# A nanobody against an actinomycete thioredoxin

This site on an actinomycete thioredoxin posed a problem of mixed chemistry. Hydrophobic side chains lay among acidic and amide groups, spread over helices, strands and a connecting loop, so a nanobody had to cover nonpolar surface without stranding polar atoms. All structures and changes in binding described here came from computation, not measurement.

Target sequence: MATTELTADTIQKTITENDIVLVDFWADWCGPCKRFGPIFEQSSESHPDVVHAKVDTEAEQQLAAELQITSIPTLMAFREGILVFNQAGALPAPALEQVVDAVKALDMDDVRAQIAAAGAAQS

Starting nanobody: QVQLQESGGGLVQAGGSLRLSCAASGTISSVNVMGWYRQAPGKEREFVAAIGRRGSTNYADSVKGRFTISRDNAKNTVYLQMNSLKPEDTAVYYCAVYNFGPGLGDYEAYWGQGTQVTVSS

Co-folded model of the target and the binder:
């Protein structure tokens, strides 16, 4: 059981308690989601150190709206509780691997500094 | 709008060493990752190594201990020192830059043209 189902009640805890979390936003009626699903499952088996989570946008319509999900599938990646990747579309397996590779190499001090600078510029 | 120029490939005997370089120009985000991928004939492109701006690294298991990634931030250049080369390291090596945009959900990947590395037995 390599992937985990998330809901509005569980997503924040999962994101904050795990180093890297990937979230696949999907629905049963979505053809491209059917192509991406197996790719995401395989990634979960190849990367046991990365949480692979799924959100059913039909069941979680308000959550999807709050996260501004406008098309599916959408992949988000969180590292140390921070959203670092957010793209719509069914990624082919090599592209998904590249996202994981890049997120694992991020300097989170740089990420936090950029967030602080953006907040200061807005205030 | 990032452009990448790889260099340093070539032919080398097994057990030898090569050093690849990749210079990036254009708009590089303050949060970025630079890296190397490779593609052997008839195979999928595969990850080799990646490095964040402050030296956080990620290596493929097949190259750990033999390859070292490094970068020079002043030149926006990433390097791959390849030691103890094996015939299975033969591939086209591609430089990549991943820009993480101001919102940090905005992500763009840029690729170089590739440089051939051939390791003879």
């Amino acid at each position: 059981m390599a992937t985990t189902e998330l809901t509005a009640d569980t997503i924040q805890k999962t994101i904050t308690e795990n180093d890297i979390v990937l979230v696949d936003f999907w629905a049963d009626w979505c053809g491209p989601c059917k192509r991406f699903g197996p790719i995401f499952e395989q990634s979960s088996e190849s990367h046991p150190d990365v949480v692979h989570a799924k959100v059913d946008t039909e069941a979680e319509q308000q959550l999807a709206a709050e996260l501004q999900i406008t098309s599916i599938p959408t992949l988000m990646a969180f590292r140390e509780g921070i959203l670092v990747f957010n793209q719509a579309g069914a990624l082919p397996a090599p592209a998904l691997e590249q996202v994981v590779d890049a997120v694992k190499a991020l300097d989170m001090d740089d990420v936090r500094a950029q967030i602080a600078a953006a907040g200061a510029a807005q205030s | 709008q990032v452009q990448l120029q790889e260099s340093g490939g070539g032919l080398v005997q097994a057990g030898g060493s090569l050093r690849l370089s990749c210079a990036a120009s254009g708009t590089i985000s303050s949060v970025n990752v630079m890296g190397w991928y490779r593609q052997a004939p008839g195979k999928e492109r595969e990850f080799v190594a990646a490095i964040g701006r402050r030296g956080s690294t990620n290596y493929a298991d097949s190259v750990k201990g033999r390859f070292t990634i490094s970068r020079d931030n002043a030149k926006n250049t990433v390097y791959l020192q390849m030691n103890s080369l094996k015939p299975e390291d033969t591939a086209v090596y591609y430089c990549a830059v991943y820009n993480f945009g101001p919102g940090l959900g905005d992500y763009e990947a840029y690729w170089g043209q590739g440089t051939q590395v051939t390791v003879s037995s």

Numbering ran sequentially along each chain, with no antibody scheme. Each candidate carried replacements in the nanobody and was compared with the incumbent, the best design up to that point.

## CDR1 and CDR2 at the helices and connecting loop

Val31Asn replaced a CDR1 side chain that rested against the target's Asp110, Val111 and Gln114. Under this replacement the predicted interface became weaker, and the starting design stayed. The nanobody adopted a different pose, with Asn31 against target Arg112. A polar amide was probably a poor substitute for valine beside Val111.

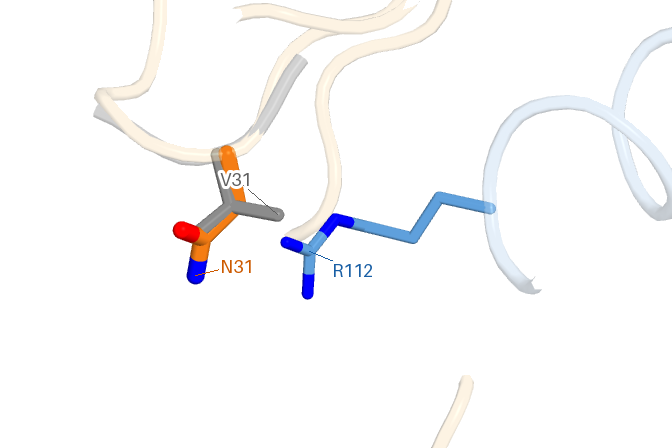
Val31Asn near target Arg112, with the old binder laid onto the new pose, the old side chain gray, the new one orange and target residues blue. Each close-up shows one of several predicted models, with close polar atoms joined by dashes; a bond that most other predictions lack is treated as absent in the text.

Gly52Arg altered a CDR2 residue whose backbone hydrogen-bonded to that of target Ala105. Predicted recognition was far poorer than in the incumbent, and the candidate was dropped. No reliable pose emerged. Such a close approach between backbones may have left no room for arginine.

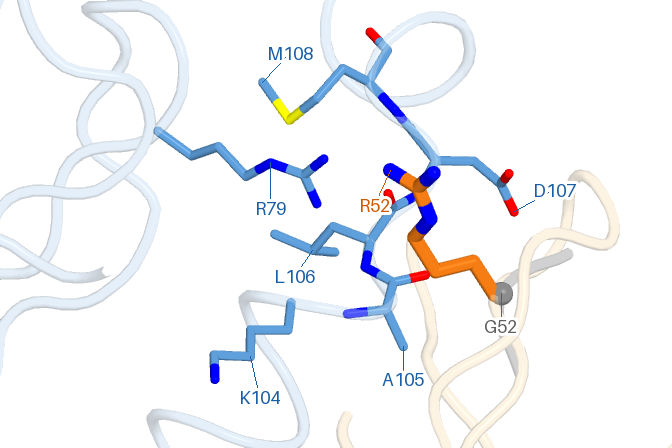
Gly52Arg laid onto the earlier pose, beside target Arg79 and Lys104 through Met108.

## CDR3 and its flanking loops across the strands and helices

Tyr98His/Phe100Leu changed two CDR3 aromatics. Tyr98 had touched the target's Gln98 and Ala102, and Phe100 its Val84, Ala102 and Leu106. In the modelled complex, this candidate bound more favorably and became the incumbent. His98 kept Ala102, while Leu100 kept Ala102 and Leu106. Nearby, binder Gly101 gained a backbone hydrogen bond with target Val84, Pro102 reached target Val111, and Ser56 settled against target Asp107. Smaller side chains may have let the loop sit closer, although neither replacement was tested alone.

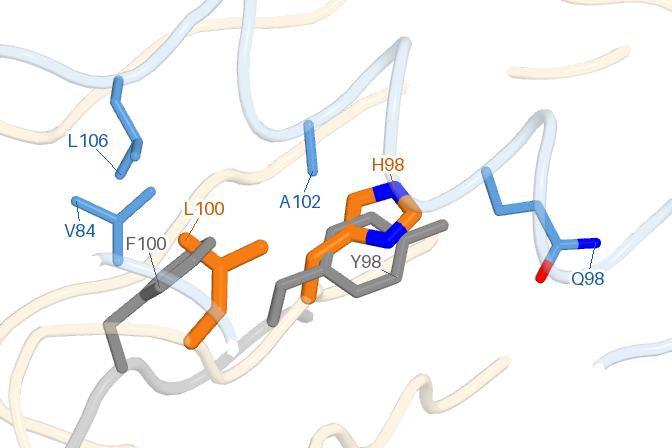
Tyr98His/Phe100Leu with target Val84, Gln98, Ala102 and Leu106.

Val31Ile/Tyr107Phe enlarged a CDR1 residue that now touched only target Gln114, and removed the hydroxyl from a CDR3 ring lying on target Phe85 and Val99. The pair was predicted to weaken binding greatly and was rejected. Ile31 reached Asp110, Val111 and Gln114, while Phe107 kept Phe85 but traded Val99 for Ala102, Val103 and Leu106. Framework Tyr37 lost its hydrogen bond to target Asp101, and CDR2 lost some packing. The shifted ring may have disturbed that side of the interface, but the two replacements could not be separated.

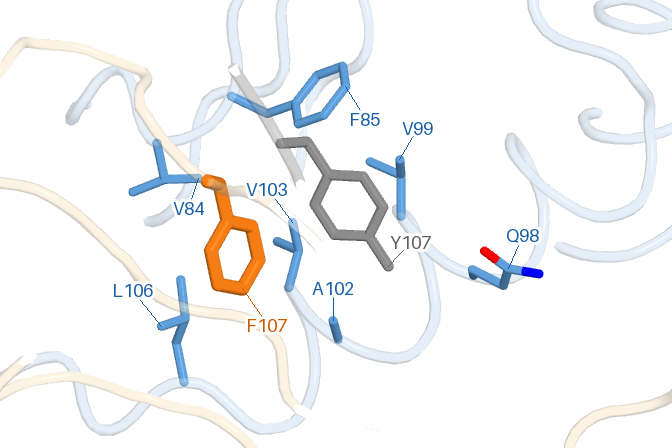
Tyr107Phe among target Val84, Phe85, Gln98, Val99, Ala102, Val103 and Leu106.

Gly52Thr/Tyr107Phe combined the same ring change, over target Phe85 and Val99, with a branched residue at the backbone contact to target Ala105. It appeared highly detrimental to predicted binding and was set aside. The complex could not be modelled with confidence. Crowding at position 52 would fit the arginine result, though Phe107 could also have contributed.

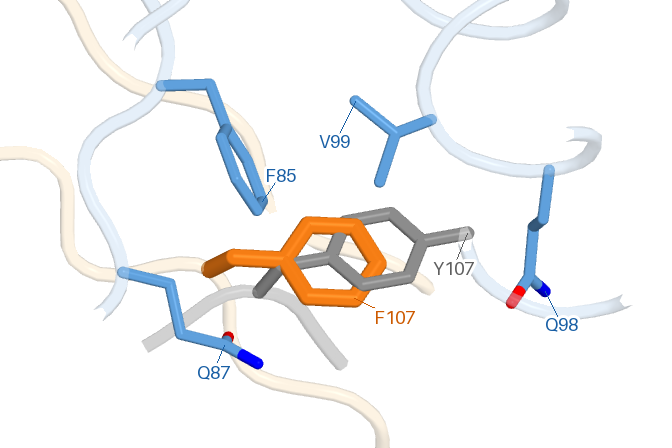
Tyr107Phe with target Phe85, Gln87, Gln98 and Val99.

His98Gly/Leu104Ile removed a side chain resting on target Ala102 and reshaped one that only grazed target Asn86. The computed interface became much weaker, so the incumbent stood. There was no dependable pose to inspect. Glycine may have left a gap and loosened the base of CDR3, but this pair alone could not show that.

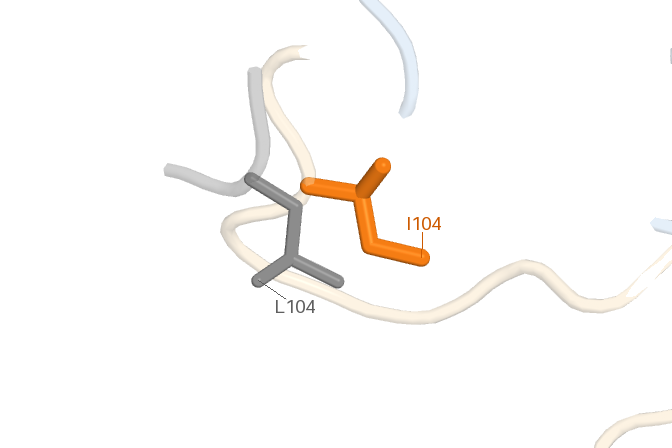
Leu104Ile, with no target residue close enough to draw.

Leu104Phe/Tyr107Leu put a ring at the marginal contact with target Asn86 and took away the ring on target Phe85 and Val99. Modelled recognition fell far below the incumbent's, and the pair was discarded. Its placement was uncertain. Leucine may have lacked the flat surface suited to Phe85, or Phe104 may have been too bulky.

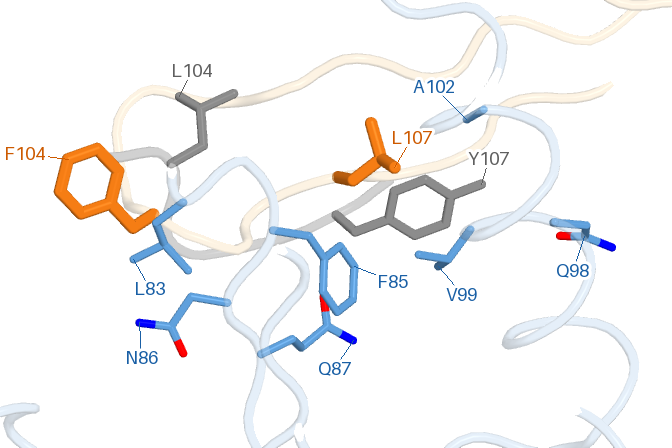
Leu104Phe/Tyr107Leu laid onto the earlier pose, near target Leu83, Phe85, Asn86, Gln87, Gln98, Val99 and Ala102.

Ser29Phe/Pro102Ile changed a CDR1 residue with no lasting target contact and a CDR3 proline lying against target Val111 and Ile115. In the model, the candidate bound about as favorably as the incumbent, which was retained. Phe29 found no steady partner, while Ile102 kept both contacts and added Val84. That gain may have been offset by losses, since binder Gly101 gave up its hydrogen bond to Val84, Leu100 left target Ala102, and Ser56 no longer packed against target Asp107.

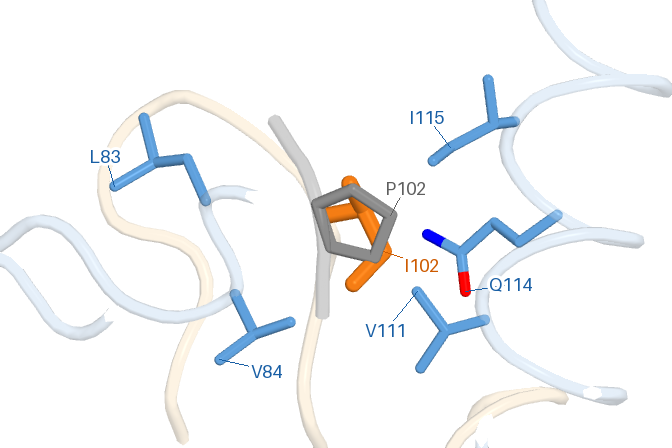
Pro102Ile with target Leu83, Val84, Val111, Gln114 and Ile115.

## CDR2 along the target's backbone

Gly52Tyr placed an aromatic residue at the backbone hydrogen bond to target Ala105. It was predicted to weaken binding severely and was not kept. No convincing pose resulted. With charged, small polar and aromatic residues all faring alike here, two of them as single replacements, the simplest inference was a need for glycine's small size or backbone freedom.

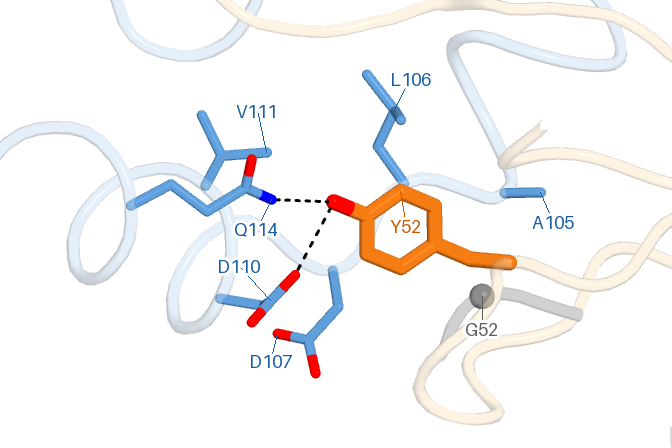
Gly52Tyr with target Ala105, Leu106, Asp107, Asp110, Val111 and Gln114.

Ser56Tyr/Tyr107Met involved both CDR2 and CDR3. Ser56 had hydrogen-bonded to the backbone of target Ala105, bonded through its own backbone to Asp107, and packed against that aspartate. Tyr107 had covered target Phe85 and Val99. The pair appeared strongly detrimental in the prediction and was rejected. Its pose remained unresolved. Tyrosine probably could not reproduce serine's short polar reach, and methionine offered no ring, so either might have been responsible.

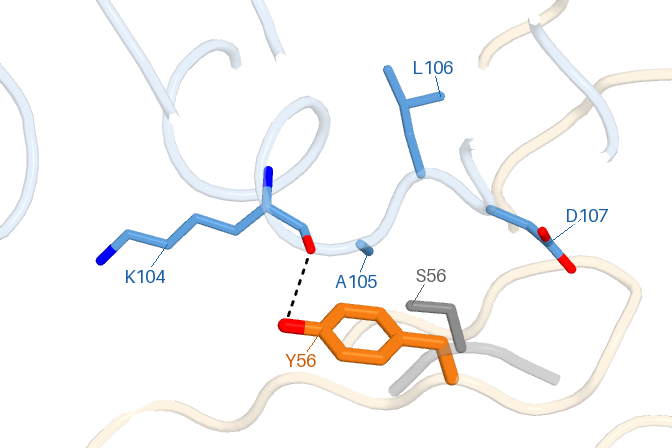
Ser56Tyr beside target Lys104, Ala105, Leu106 and Asp107.

## The margins of the interface and the CDR3 turn

Leu104Ile, on its own, changed the CDR3 residue that brushed target Asn86. Under this replacement the predicted interface became stronger, and the candidate took over as incumbent. Ile104 made no steady contact, and binder Leu100 lost its contact with target Leu106, so the contacts did not explain the gain. Branching near the backbone may have favored a useful loop shape. The result also pointed to His98Gly as the harmful member of the earlier pair.

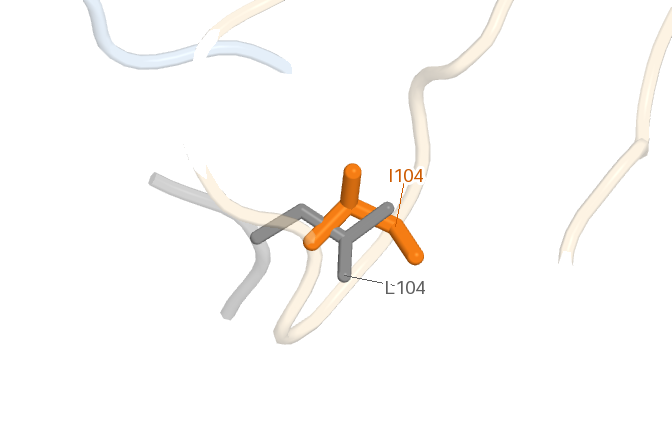
Leu104Ile, with no target residue within drawing range.

Thr57Asp introduced a charge at a CDR2 position that had no consistent target contact. Predicted recognition was far poorer than in the incumbent, which stayed. Asp57 also found no steady partner. Binder Asn32 lost its packing against target Leu106 and its hydrogen bond to Gln114, while Val31 and Leu100 picked up contacts with Gln114 and Leu106, respectively. These exchanges hardly explained so large a drop. Repulsion from the acidic site or a distorted CDR2 was possible.

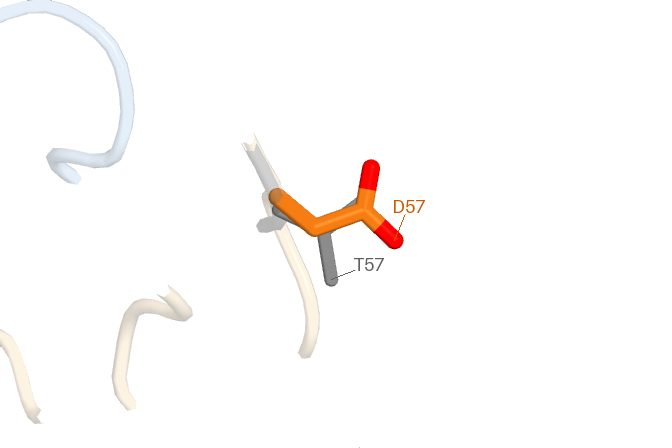
Thr57Asp, with no target residue near enough to show.

Ala109Ser added a hydroxyl to a CDR3 residue that scarcely met target Gln98. In the computed complex, the candidate bound far less favorably and was dropped. No trustworthy pose was found, and so slight an original contact offered little explanation. Alanine may have supported the packing of the loop itself.

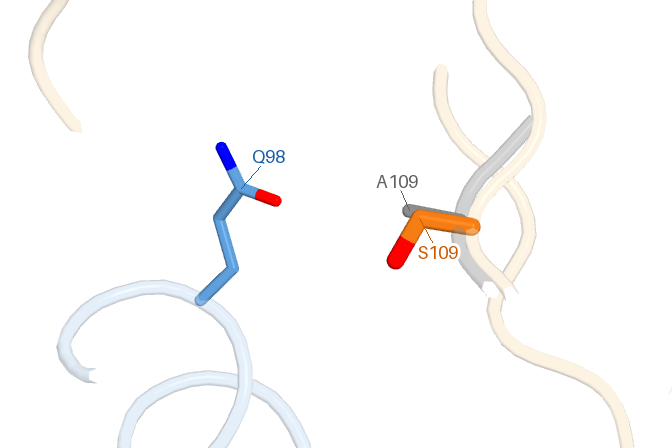
Ala109Ser laid onto the earlier pose, near target Gln98.

Gly101Thr gave a side chain to the CDR3 residue whose backbone hydrogen-bonded with that of target Val84. It was predicted to strengthen binding and entered the incumbent. Thr101 kept no steady target contact, but CDR1 shifted: Ser30 hydrogen-bonded to target Gln114, and Val31 met Asp110 and Val111. Binder Asn32 lost its contacts with target Leu106 and Gln114, and Leu100 left target Ala102. The benefit was probably indirect, perhaps from a stiffer CDR3 that let CDR1 seat differently.

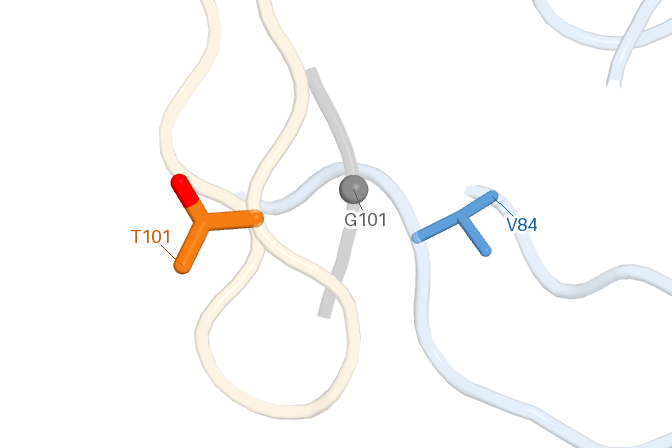
Gly101Thr beside target Val84.

Ile51Lys put a charged side chain at a CDR2 position in faint contact with target Ala105. It appeared inconsequential for predicted binding and was not carried forward. Lys51 was just as marginal, which suggested that this side chain had little part in recognition.

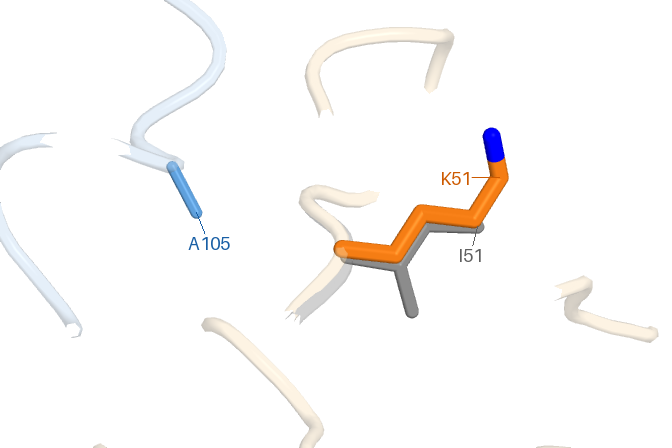
Ile51Lys near target Ala105.

Pro102Tyr replaced the CDR3 proline, now resting against target Val111, Gln114 and Ile115. The modelled interface became much weaker, and the incumbent held. Tyr102 touched the same residues, but binder Val31 lost target Asp110, and Ser56 lost a hydrogen bond to the backbone of target Leu106. Since isoleucine had been tolerated in an earlier pair, the ring's bulk seemed a likelier cause than the loss of proline's rigidity.

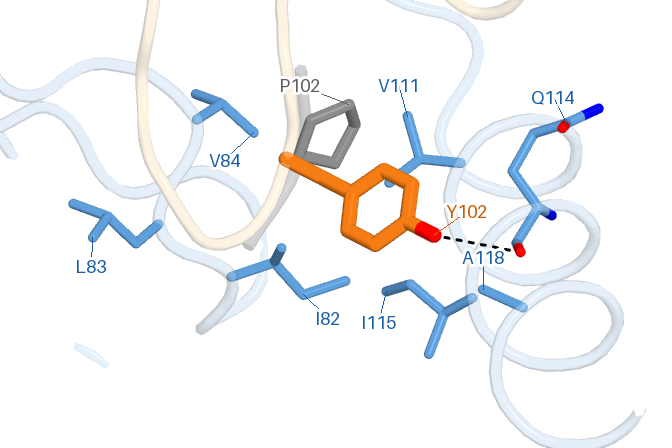
Pro102Tyr among target Ile82, Leu83, Val84, Val111, Gln114, Ile115 and Ala118.

## The whole interface

The best design carried Tyr98His/Phe100Leu/Gly101Thr/Leu104Ile, all in CDR3. It was predicted to bind far better than the starting nanobody, with a confidently modelled interface.

Final sequence: QVQLQESGGGLVQAGGSLRLSCAASGTISSVNVMGWYRQAPGKEREFVAAIGRRGSTNYADSVKGRFTISRDNAKNTVYLQMNSLKPEDTAVYYCAVHNLTPGIGDYEAYWGQGTQVTVSS

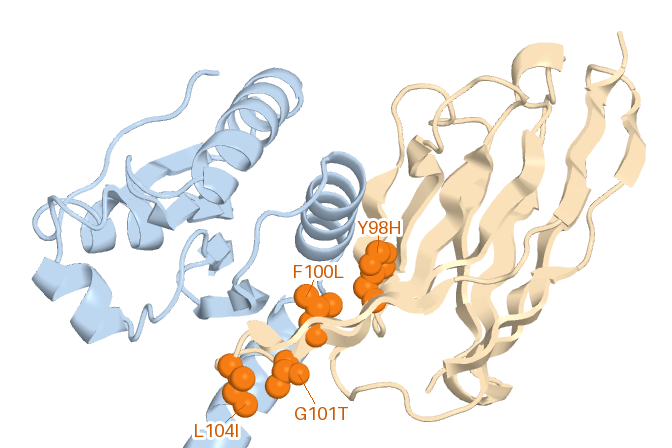
The final complex, with the target pale blue, the binder pale orange and the side chains that differ from the start as orange spheres.

The predictions favored a binder that met the target's acidic groups with polar partners. Binder Arg53 and Arg54 formed salt bridges with Asp110, the CDR2 backbone and Ser56 engaged the Ala105–Asp107 stretch, and framework Tyr37 hydrogen-bonded to Asp101. At the target's strands, the backbones of binder Gly103 and Gly105 paired with Leu83 and Asn86. Of these binder residues only Ser56 was varied, so their roles rested mainly on the model.

On the nonpolar surface, the predictions favored compact side chains: binder Val31 and Pro102 around target Val111, Leu100 on target Leu106, and His98 on target Ala102. Tyr107 was best kept over target Phe85 and Val99, although it was only ever replaced alongside another residue. Within CDR3, the branched Thr101 and Ile104 were preferred despite lacking steady target contacts.

The predictions argued against any side chain at binder position 52, asparagine at 31, aspartate at 57, tyrosine at 102, serine at 109 and, by inference, glycine at 98.